# Editing an antibody Fv against the C-terminal domain of yeast SGF29

The starting design is an antibody Fv that sits across a largely acidic, loop-rich face of its target, the C-terminal domain of the Saccharomyces cerevisiae SAGA complex subunit SGF29. All structures and outcomes here are computed predictions, so real binding may differ.

Target sequence: PNAPILVGSEVAYKPRRGSADGEWIQCEVLKVVADGTRFEVRDPEPDELGNSGKVYKCNRKELLLIPPGFPTKNYPPGTKVLARYPETTTFYPAIVIGTKRDGTCRLRFDGEEEVDKETEVTRRLVLPSPTALAN

Starting design: VH: EVQLVQSGAEVKKPGSSVKVSCKASGGTFSVKEISWVRQAPGQGLEWMGGINLTSGTTNYAQKFQGRVTITADESTSTAYMELSSLRSEDTAVYYCARVDQHPKGFASWGQGTLVTVSS VL: NFMLTQPHSVSESPGKTVTISCTRSSGKVISFNVYWYQQRPGSAPTTVIYRNYERSSGVPDRFSGSIDSSSNSASLTISGLKTEDEADYYCQSYNPFKGVSVFGGGTKLTVL

Predicted starting complex, target first:
């Protein structure tokens, strides 16, 4: 989808030097330039002195919008998603197992070694897989 | 600047327990997660476990599972590490560290607390 | 669980370049972030490299991190060595799906 990303948006950012494993980090958009095709995003994690986190220059393909509100549709079981792992600000690939009545997603993360382990993640933090966005 | 200030050095007998505190102060943001790392004399760094100060969620290294308890008091921004059934090989400097959420690197370190276990 | 292997010691002359390796025993090094810490004698560690490549605030740009997928290793490179760079250096990585953090064994850097 072509949903606009604006100054102040929360996004999952794919570092250019990151792995092909689908790791994306949560950032905040500071700047939108070039008619919405270039961005500056800030890692909100402070440095060791407590100063603002690092700023990255990037393009739209390196960003996924984290919606500010409660999304209106649930993912069907089997949907490939990118979800923020609990107690982190990092998104990883996962598959939807199901959805609870409150909208919480029951997920199995790629790379999970424990047989049949499910992880619950709030719907707002479960994003469409980048490959699924082609449609 | 965020500072992590730990409780003072302790001398303990084998079989007893020790509880070390780590208070986060200063800075303009709340510290969200603290880890504990120890270093025996002449040895390297060894991760023991950590706690999210808001949720109380803990994770422990398998080596210490059953002997370590990490707790927190969110209202004072203080984490605690308690190690039980102490042995002489537990003699070490114990550090706390502020945990980066992308993922789990250590951004700031406390000054260290020497725990000596001797009969 | 995985291990991170570092050389026990390295030495080099002032002004030269040194590289400290950190080899991951299982799983791909590029799938998990590697952090680097400097520890001077008698002091707490300080973080010098975040997330493979990114210098901490105040760290000179002669410090750099890199990843080599073919050897499954991360490296810390220090160019223009100064005597103040003498320290122990540790790499560390984390497996989020097991909640486990692992340090390398540490490397003593001597600047002669």
């Amino acid at each position: 989808p072509n949903a606009p990303i604006l100054v102040g948006s929360e996004v999952a950012y794919k570092p250019r030097r990151g792995s092909a494993d689908g790791e994306w980090i949560q950032c905040e958009v500071l700047k939108v330039v070039a008619d919405g095709t270039r961005f500056e995003v800030r890692d909100p994690e402070p440095d060791e002195l407590g100063n603002s986190g690092k700023v990255y220059k990037c393009n739209r393909k390196e960003l996924l919008l984290i919606p500010p509100g409660f999304p209106t549709k649930n993912y069907p079981p089997g949907t490939k998603v990118l979800a923020r792992y609990p107690e982190t600000t990092t998104f990883y690939p996962a598959i939807v197992i199901g959805t609870k009545r409150d909208g919480t997603c029951r997920l199995r993360f790629d790379g999970e070694e424990e047989v049949d382990k499910e992880t619950e993640v709030t719907r707002r933090l479960v994003l469409p897989s980048p490959t699924a966005l082609a449609n | 600047e965020v500072q992590l200030v730990q409780s003072g050095a302790e001398v303990k007998k084998p079989g007893s327990s020790v509880k070390v505190s780590c208070k986060a102060s200063g800075g303009t943001f709340s510290v969200k997660e603290i880890s504990w790392v120890r270093q025996a004399p002449g040895q390297g760094l060894e991760w023991m476990g950590g706690i999210n100060l808001t949720s109380g969620t803990t994770n422990y290294a398998q080596k210490f599972q059953g002997r370590v308890t990490i707790t927190a008091d969110e209202s004072t921004s203080t984490a605690y590490m308690e190690l039980s059934s102490l042995r002489s090989e537990d003699t070490a400097v114990y550090y706390c560290a502020r945990v980066d959420q992308h993922p789990k690197g250590f951004a700031s370190w406390g000054q260290g607390t020497l725990v000596t276990v001797s009969s | 669980n995985f291990m991170l292997t570092q050389p026990h010691s390295v030495s080099e002359s002032p002004g030269k370049t040194v590289t400290i390796s950190c080899t991951r025993s299982s799983g791909k090094v590029i799938s998990f972030n590697v952090y680097w810490y400097q520890q001077r004698p008698g002091s707490a560690p300080t973080t010098v490299i975040y997330r493979n490549y990114e210098r901490s605030s105040g760290v000179p740009d002669r410090f750099s991190g890199s990843i080599d997928s073919s050897s499954n290793s991360a490296s810390l490179t220090i160019s223009g060595l100064k005597t103040e760079d003498e320290a122990d250096y540790y790499c560390q990585s984390y497996n989020p799906f097991k909640g486990v953090s692992v340090f390398g064994g540490g490397t003593k850097l001597t600047v002669l």

Numbering is sequential along each chain. Heavy-chain H102 in CDR-H3 lies against target I25 and hydrogen-bonds to target D43 and T89, while CDR-H2 holds target E87. Light-chain R51 forms a salt bridge with target D43, and light-chain F97 meets the target's aromatic Y85, Y92 and F109.

## Heavy-chain Q101->S with light-chain E54->H and S57->W

Once these edits are introduced, the predicted interaction persists essentially unaltered. Heavy-chain S101 keeps the backbone pairing with target T89 and adds side-chain hydrogen bonds to target E45 and T89. Light-chain H54 meets target K54 and Y56 as the glutamate did, and W57 leans on target L49. The start remains the running best.

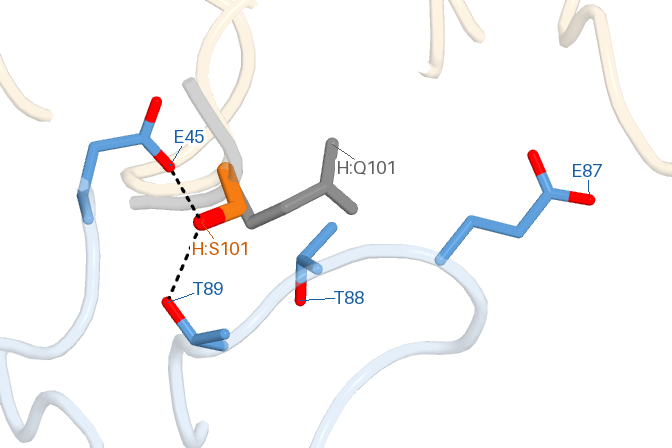
Heavy-chain Q101->S near target E45 and T89, with the old side chain gray, the new one orange and target residues blue. Each close-up shows one of several predicted models, with close polar atoms joined by dashes; the text follows the consensus of the predictions, so the two can differ.

## Heavy-chain Q101->Y

The Q101->Y variant's predicted affinity seems about the same as the running best's. Tyrosine loses contact with target T88 and T90 but keeps the backbone pairing with T89. That bond needs no particular side chain, which may explain the tolerance.

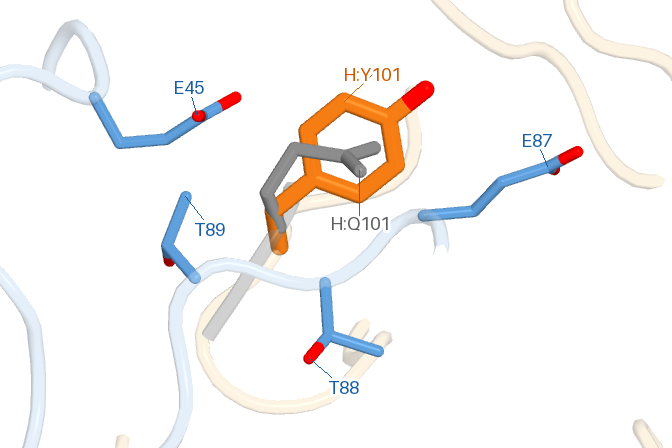
Heavy-chain Q101->Y near target E45, T88 and T89.

## Heavy-chain H102->Y with light-chain S31->G and N33->S

Assuming the binder acquires these edits, the complex is expected to be less stable. Previously, heavy-chain H102 bonded to target D43 and T89, light-chain N33 bonded to target E23, and light-chain S31 had no consistent partner. The edited Fv cannot be placed reliably, so contacts cannot show which edit is responsible.

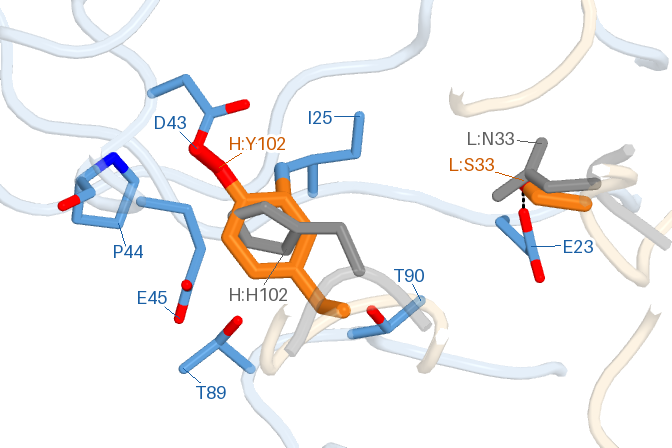
Heavy-chain H102->Y and light-chain N33->S near target E23, D43 and T89.

## Light-chain N33->S

Here N33->S is evaluated alone, and the result is a tighter predicted binder than the running best. This CDR-L1 position now hydrogen-bonds to target E23 through its backbone as well as its side chain, and heavy-chain P103 also meets that glutamate. The shorter serine plausibly lets the carboxylate approach the loop. The edit is carried forward.

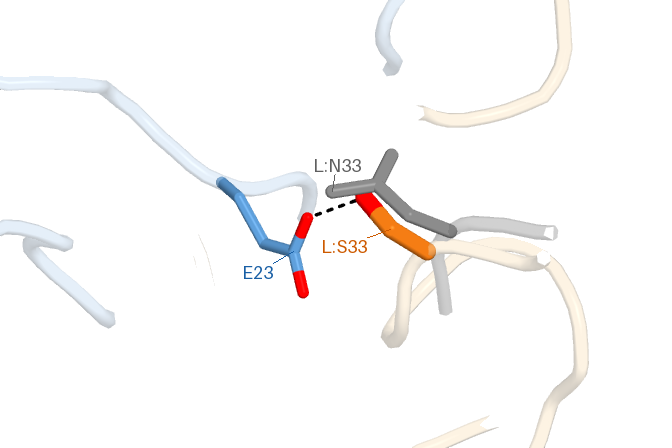
Light-chain N33->S beside target E23.

## Heavy-chain R98->K with light-chain I30->T

With these edits in place, the modelled interaction is about as strong as before. Heavy-chain K98 trades arginine's hydrogen bonds to the target backbone at P46 and D47 for a salt bridge with E45, perhaps an even exchange. Light-chain position 30 only grazes the target either way.

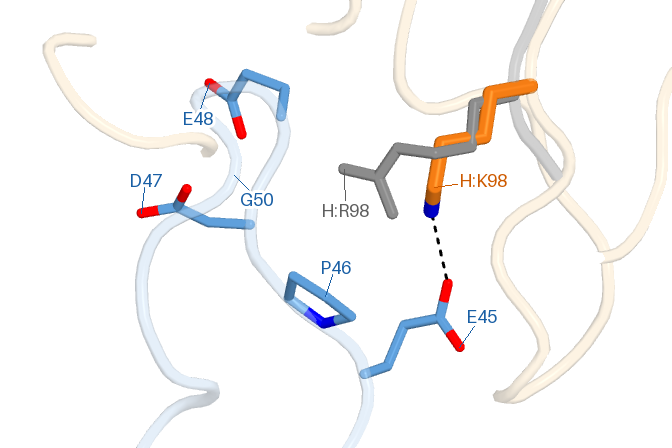
Heavy-chain R98->K near target E45, P46 and D47.

## Light-chain S31->L and Y53->D

This variant's predicted affinity is higher than the running best's. Light-chain L31 stays at the fringe, like the serine, while D53 gives up tyrosine's contacts with target R17 and finds no lasting replacement. The contacts do not explain the gain, and neither edit is isolated. Both are carried forward.

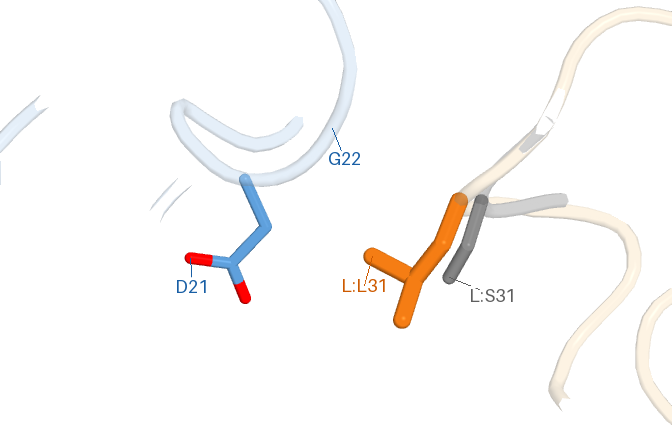
Light-chain S31->L near target D21 and G22.

## Heavy-chain V99->P, H102->T and A107->L

If the binder takes these edits, the complex is predicted to be less stable. Heavy-chain T102 still bonds to target D43 but loses histidine's hydrogen bonds to target T89. Heavy-chain P99 remains marginal, and L107 now reaches target E48. The lost bonds may matter, though proline could also constrain CDR-H3.

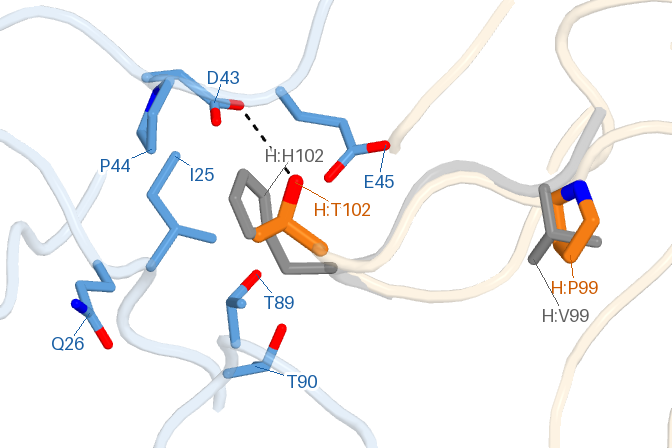
Heavy-chain H102->T and V99->P near target D43, E45 and T89.

## Light-chain I30->G

The edit under evaluation is I30->G, and the binder is predicted to be about as tight as the running best. Isoleucine only brushed target G22, so removing it probably costs little. Glycine adds a backbone hydrogen bond to target S19, while some heavy-chain bonds disappear.

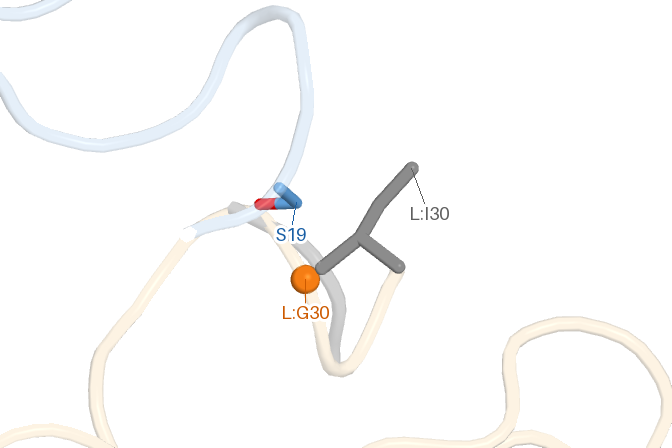
Light-chain I30->G beside target S19.

## Heavy-chain F29->L and H102->Y with light-chain S33->N

Once these edits are introduced, the predicted interaction weakens sharply. Heavy-chain Y102 bonds to target R17 and E23 in place of D43 and T89, suggesting that the larger ring fits histidine's site poorly. Heavy-chain L29 loses phenylalanine's contact with target P46 and G50. Light-chain N33 undoes an earlier gain, dropping the backbone bond to target E23. Each edit may contribute.

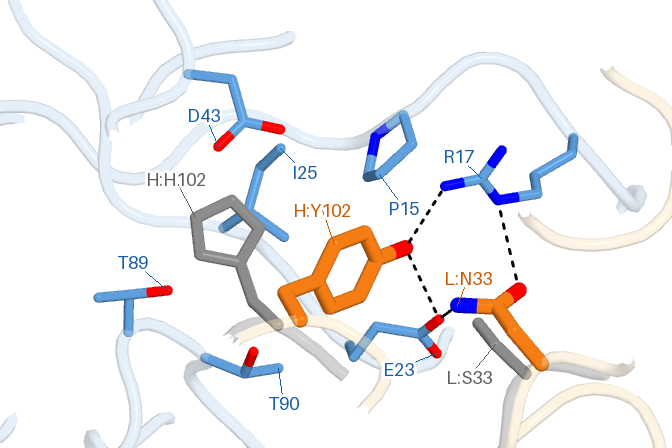
Heavy-chain H102->Y and light-chain S33->N near target R17, E23, D43 and T89.

## Light-chain S26->R

Seemingly, S26->R leaves the computed affinity level with the running best's. Arginine could complement target E113, but like serine it only skims that residue and forms no salt bridge.

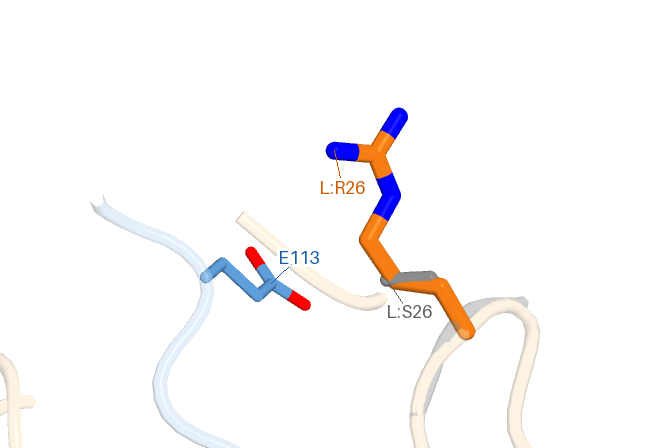
Light-chain S26->R beside target E113.

## Heavy-chain T58->A with light-chain S56->P

Assuming the binder acquires this pair, the modelled complex is less stable. Light-chain P56 rests more fully against target E48 than serine did. Heavy-chain position 58 stays off the target, yet its neighbours N52 and S55 lose their bonds to target E87. Altered loop shape is possible, but the cause is unclear.

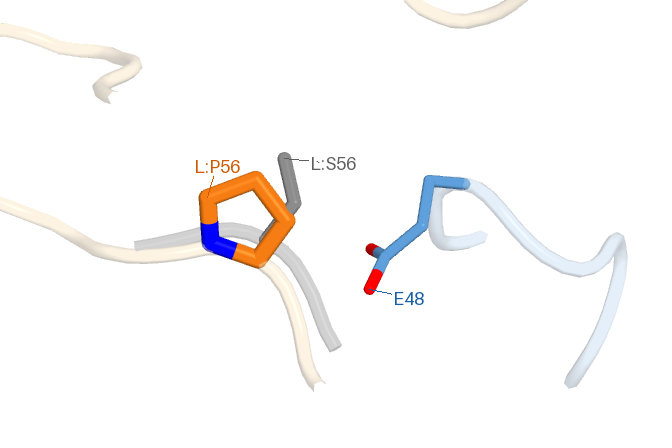
Light-chain S56->P beside target E48.

## Heavy-chain H102->D and K104->L with light-chain N52->S

This combination yields a binder predicted to be about as tight as the running best. Heavy-chain D102 loses histidine's bonds to target D43 and T89, bonds to T90 instead, and sits near the like-charged target E23. Heavy-chain L104 loses lysine's contacts with target E87 and T88.

Meanwhile, light-chain S52 gains a hydrogen bond to target R16, and heavy-chain K32 gains a salt bridge with target E45. These may compensate, so histidine is not indispensable in every setting.

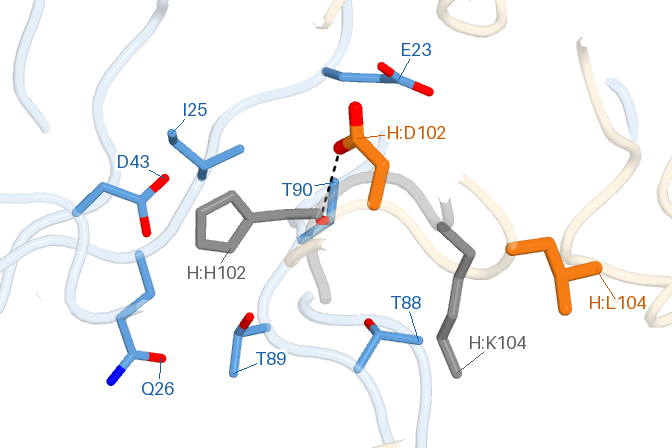
Heavy-chain H102->D and K104->L near target E23, T88 and T90.

## Light-chain F32->N and S57->T

After these edits, the predicted interaction is essentially unchanged. Light-chain N32 exchanges aromatic contact with target Y92 for a hydrogen bond to target E23. Light-chain T57 retains a hydroxyl and serine's bonds to target E48, and also touches target L49.

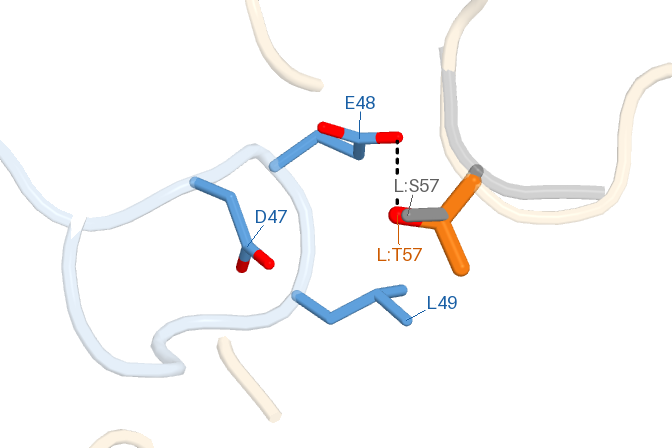
Light-chain S57->T near target D47, E48 and L49.

## Light-chain S57->H

The S57->H variant's expected affinity roughly matches the running best's. Histidine keeps the bonds to target E48, adds one to D47 and lies against L49. However, CDR-H2 loses bonds to target E87, possibly offsetting the wider contact.

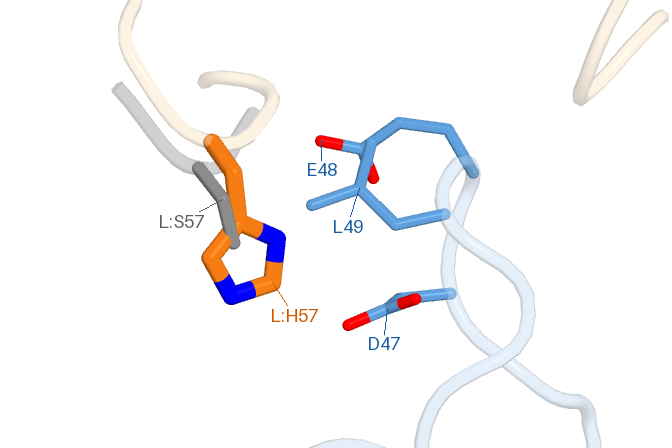
Light-chain S57->H near target D47, E48 and L49.

## Heavy-chain Q101->S with light-chain S26->N

Should the binder acquire these edits, the modelled complex is probably less stable. Heavy-chain S101 hydrogen-bonds to target E45 and T89 but lacks glutamine's packing against them. Light-chain N26 remains peripheral to target E113. Since Q101->S appeared earlier in a neutral design, any cost may depend on context.

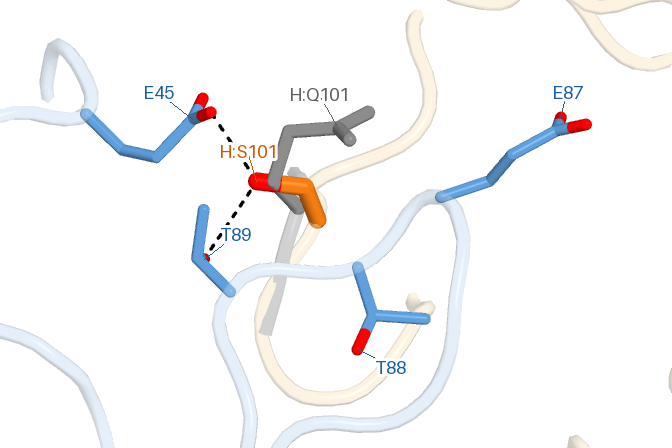
Heavy-chain Q101->S near target E45, T88 and T89.

## Heavy-chain P103->N, K104->F and A107->L

It is this CDR-H3 trio that is evaluated, and the result is a far tighter predicted binder than the running best. Heavy-chain N103 replaces proline's contact with target E23 with a hydrogen bond to target T90. Heavy-chain F104 loses lysine's bond to the target E87 backbone but stays against T88, whose methyl group may suit an aromatic ring. Heavy-chain L107 lies against target E45, where alanine only grazed E48.

Nearby, heavy-chain R98 gains a salt bridge with target E45, and heavy-chain Q101 bonds to the target P44 backbone. The loop seems to settle into a better fit, though no single edit can take the credit. All three are carried forward.

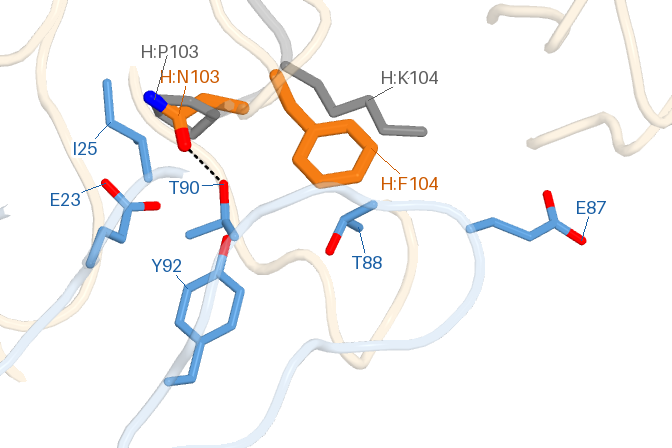
Heavy-chain P103->N and K104->F near target E23, T88 and T90.

## The resulting design and what the target wants

The overall best combines light-chain S31->L, N33->S and Y53->D with heavy-chain P103->N, K104->F and A107->L, and is predicted to bind far better than the start. Its interface is confidently modelled, and light-chain D53 now forms a salt bridge with target R17.

Final design: VH: EVQLVQSGAEVKKPGSSVKVSCKASGGTFSVKEISWVRQAPGQGLEWMGGINLTSGTTNYAQKFQGRVTITADESTSTAYMELSSLRSEDTAVYYCARVDQHNFGFLSWGQGTLVTVSS VL: NFMLTQPHSVSESPGKTVTISCTRSSGKVILFSVYWYQQRPGSAPTTVIYRNDERSSGVPDRFSGSIDSSSNSASLTISGLKTEDEADYYCQSYNPFKGVSVFGGGTKLTVL

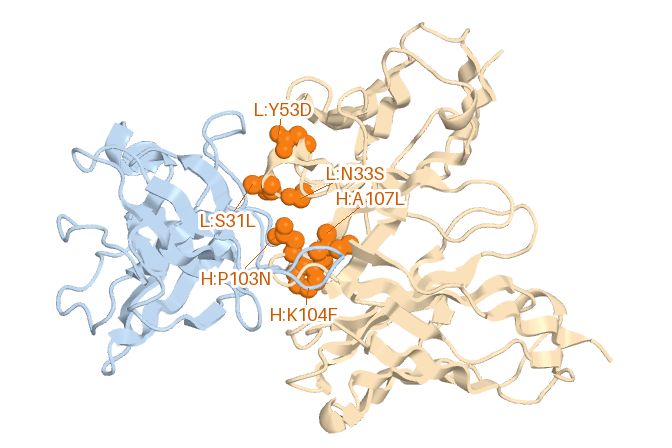
The whole final complex, with the target pale blue, the binder pale orange and side chains that differ from the start as orange spheres.

The predictions favor a CDR-H3 that mixes hydrogen bonding with hydrophobic cover along target D43 to E45 and T88 to T90. On the heavy chain, that means a positive residue at 98, backbone contact from 101, histidine at 102, and polar N103 together with hydrophobic F104 and L107.

On the light chain, they favor a small serine at 33 facing target E23, and L31 paired with D53. Light-chain R51 and F97 supply charge pairing and aromatic contact in both the starting and final designs, though neither is varied.

The predictions argue against the combinations containing heavy-chain Y102 or T102, and those placing proline at heavy-chain 99 or light-chain 56. They show no clear benefit from extra bulk at light-chain 57, or from a positive charge at light-chain 26 that merely sits near an acidic target residue.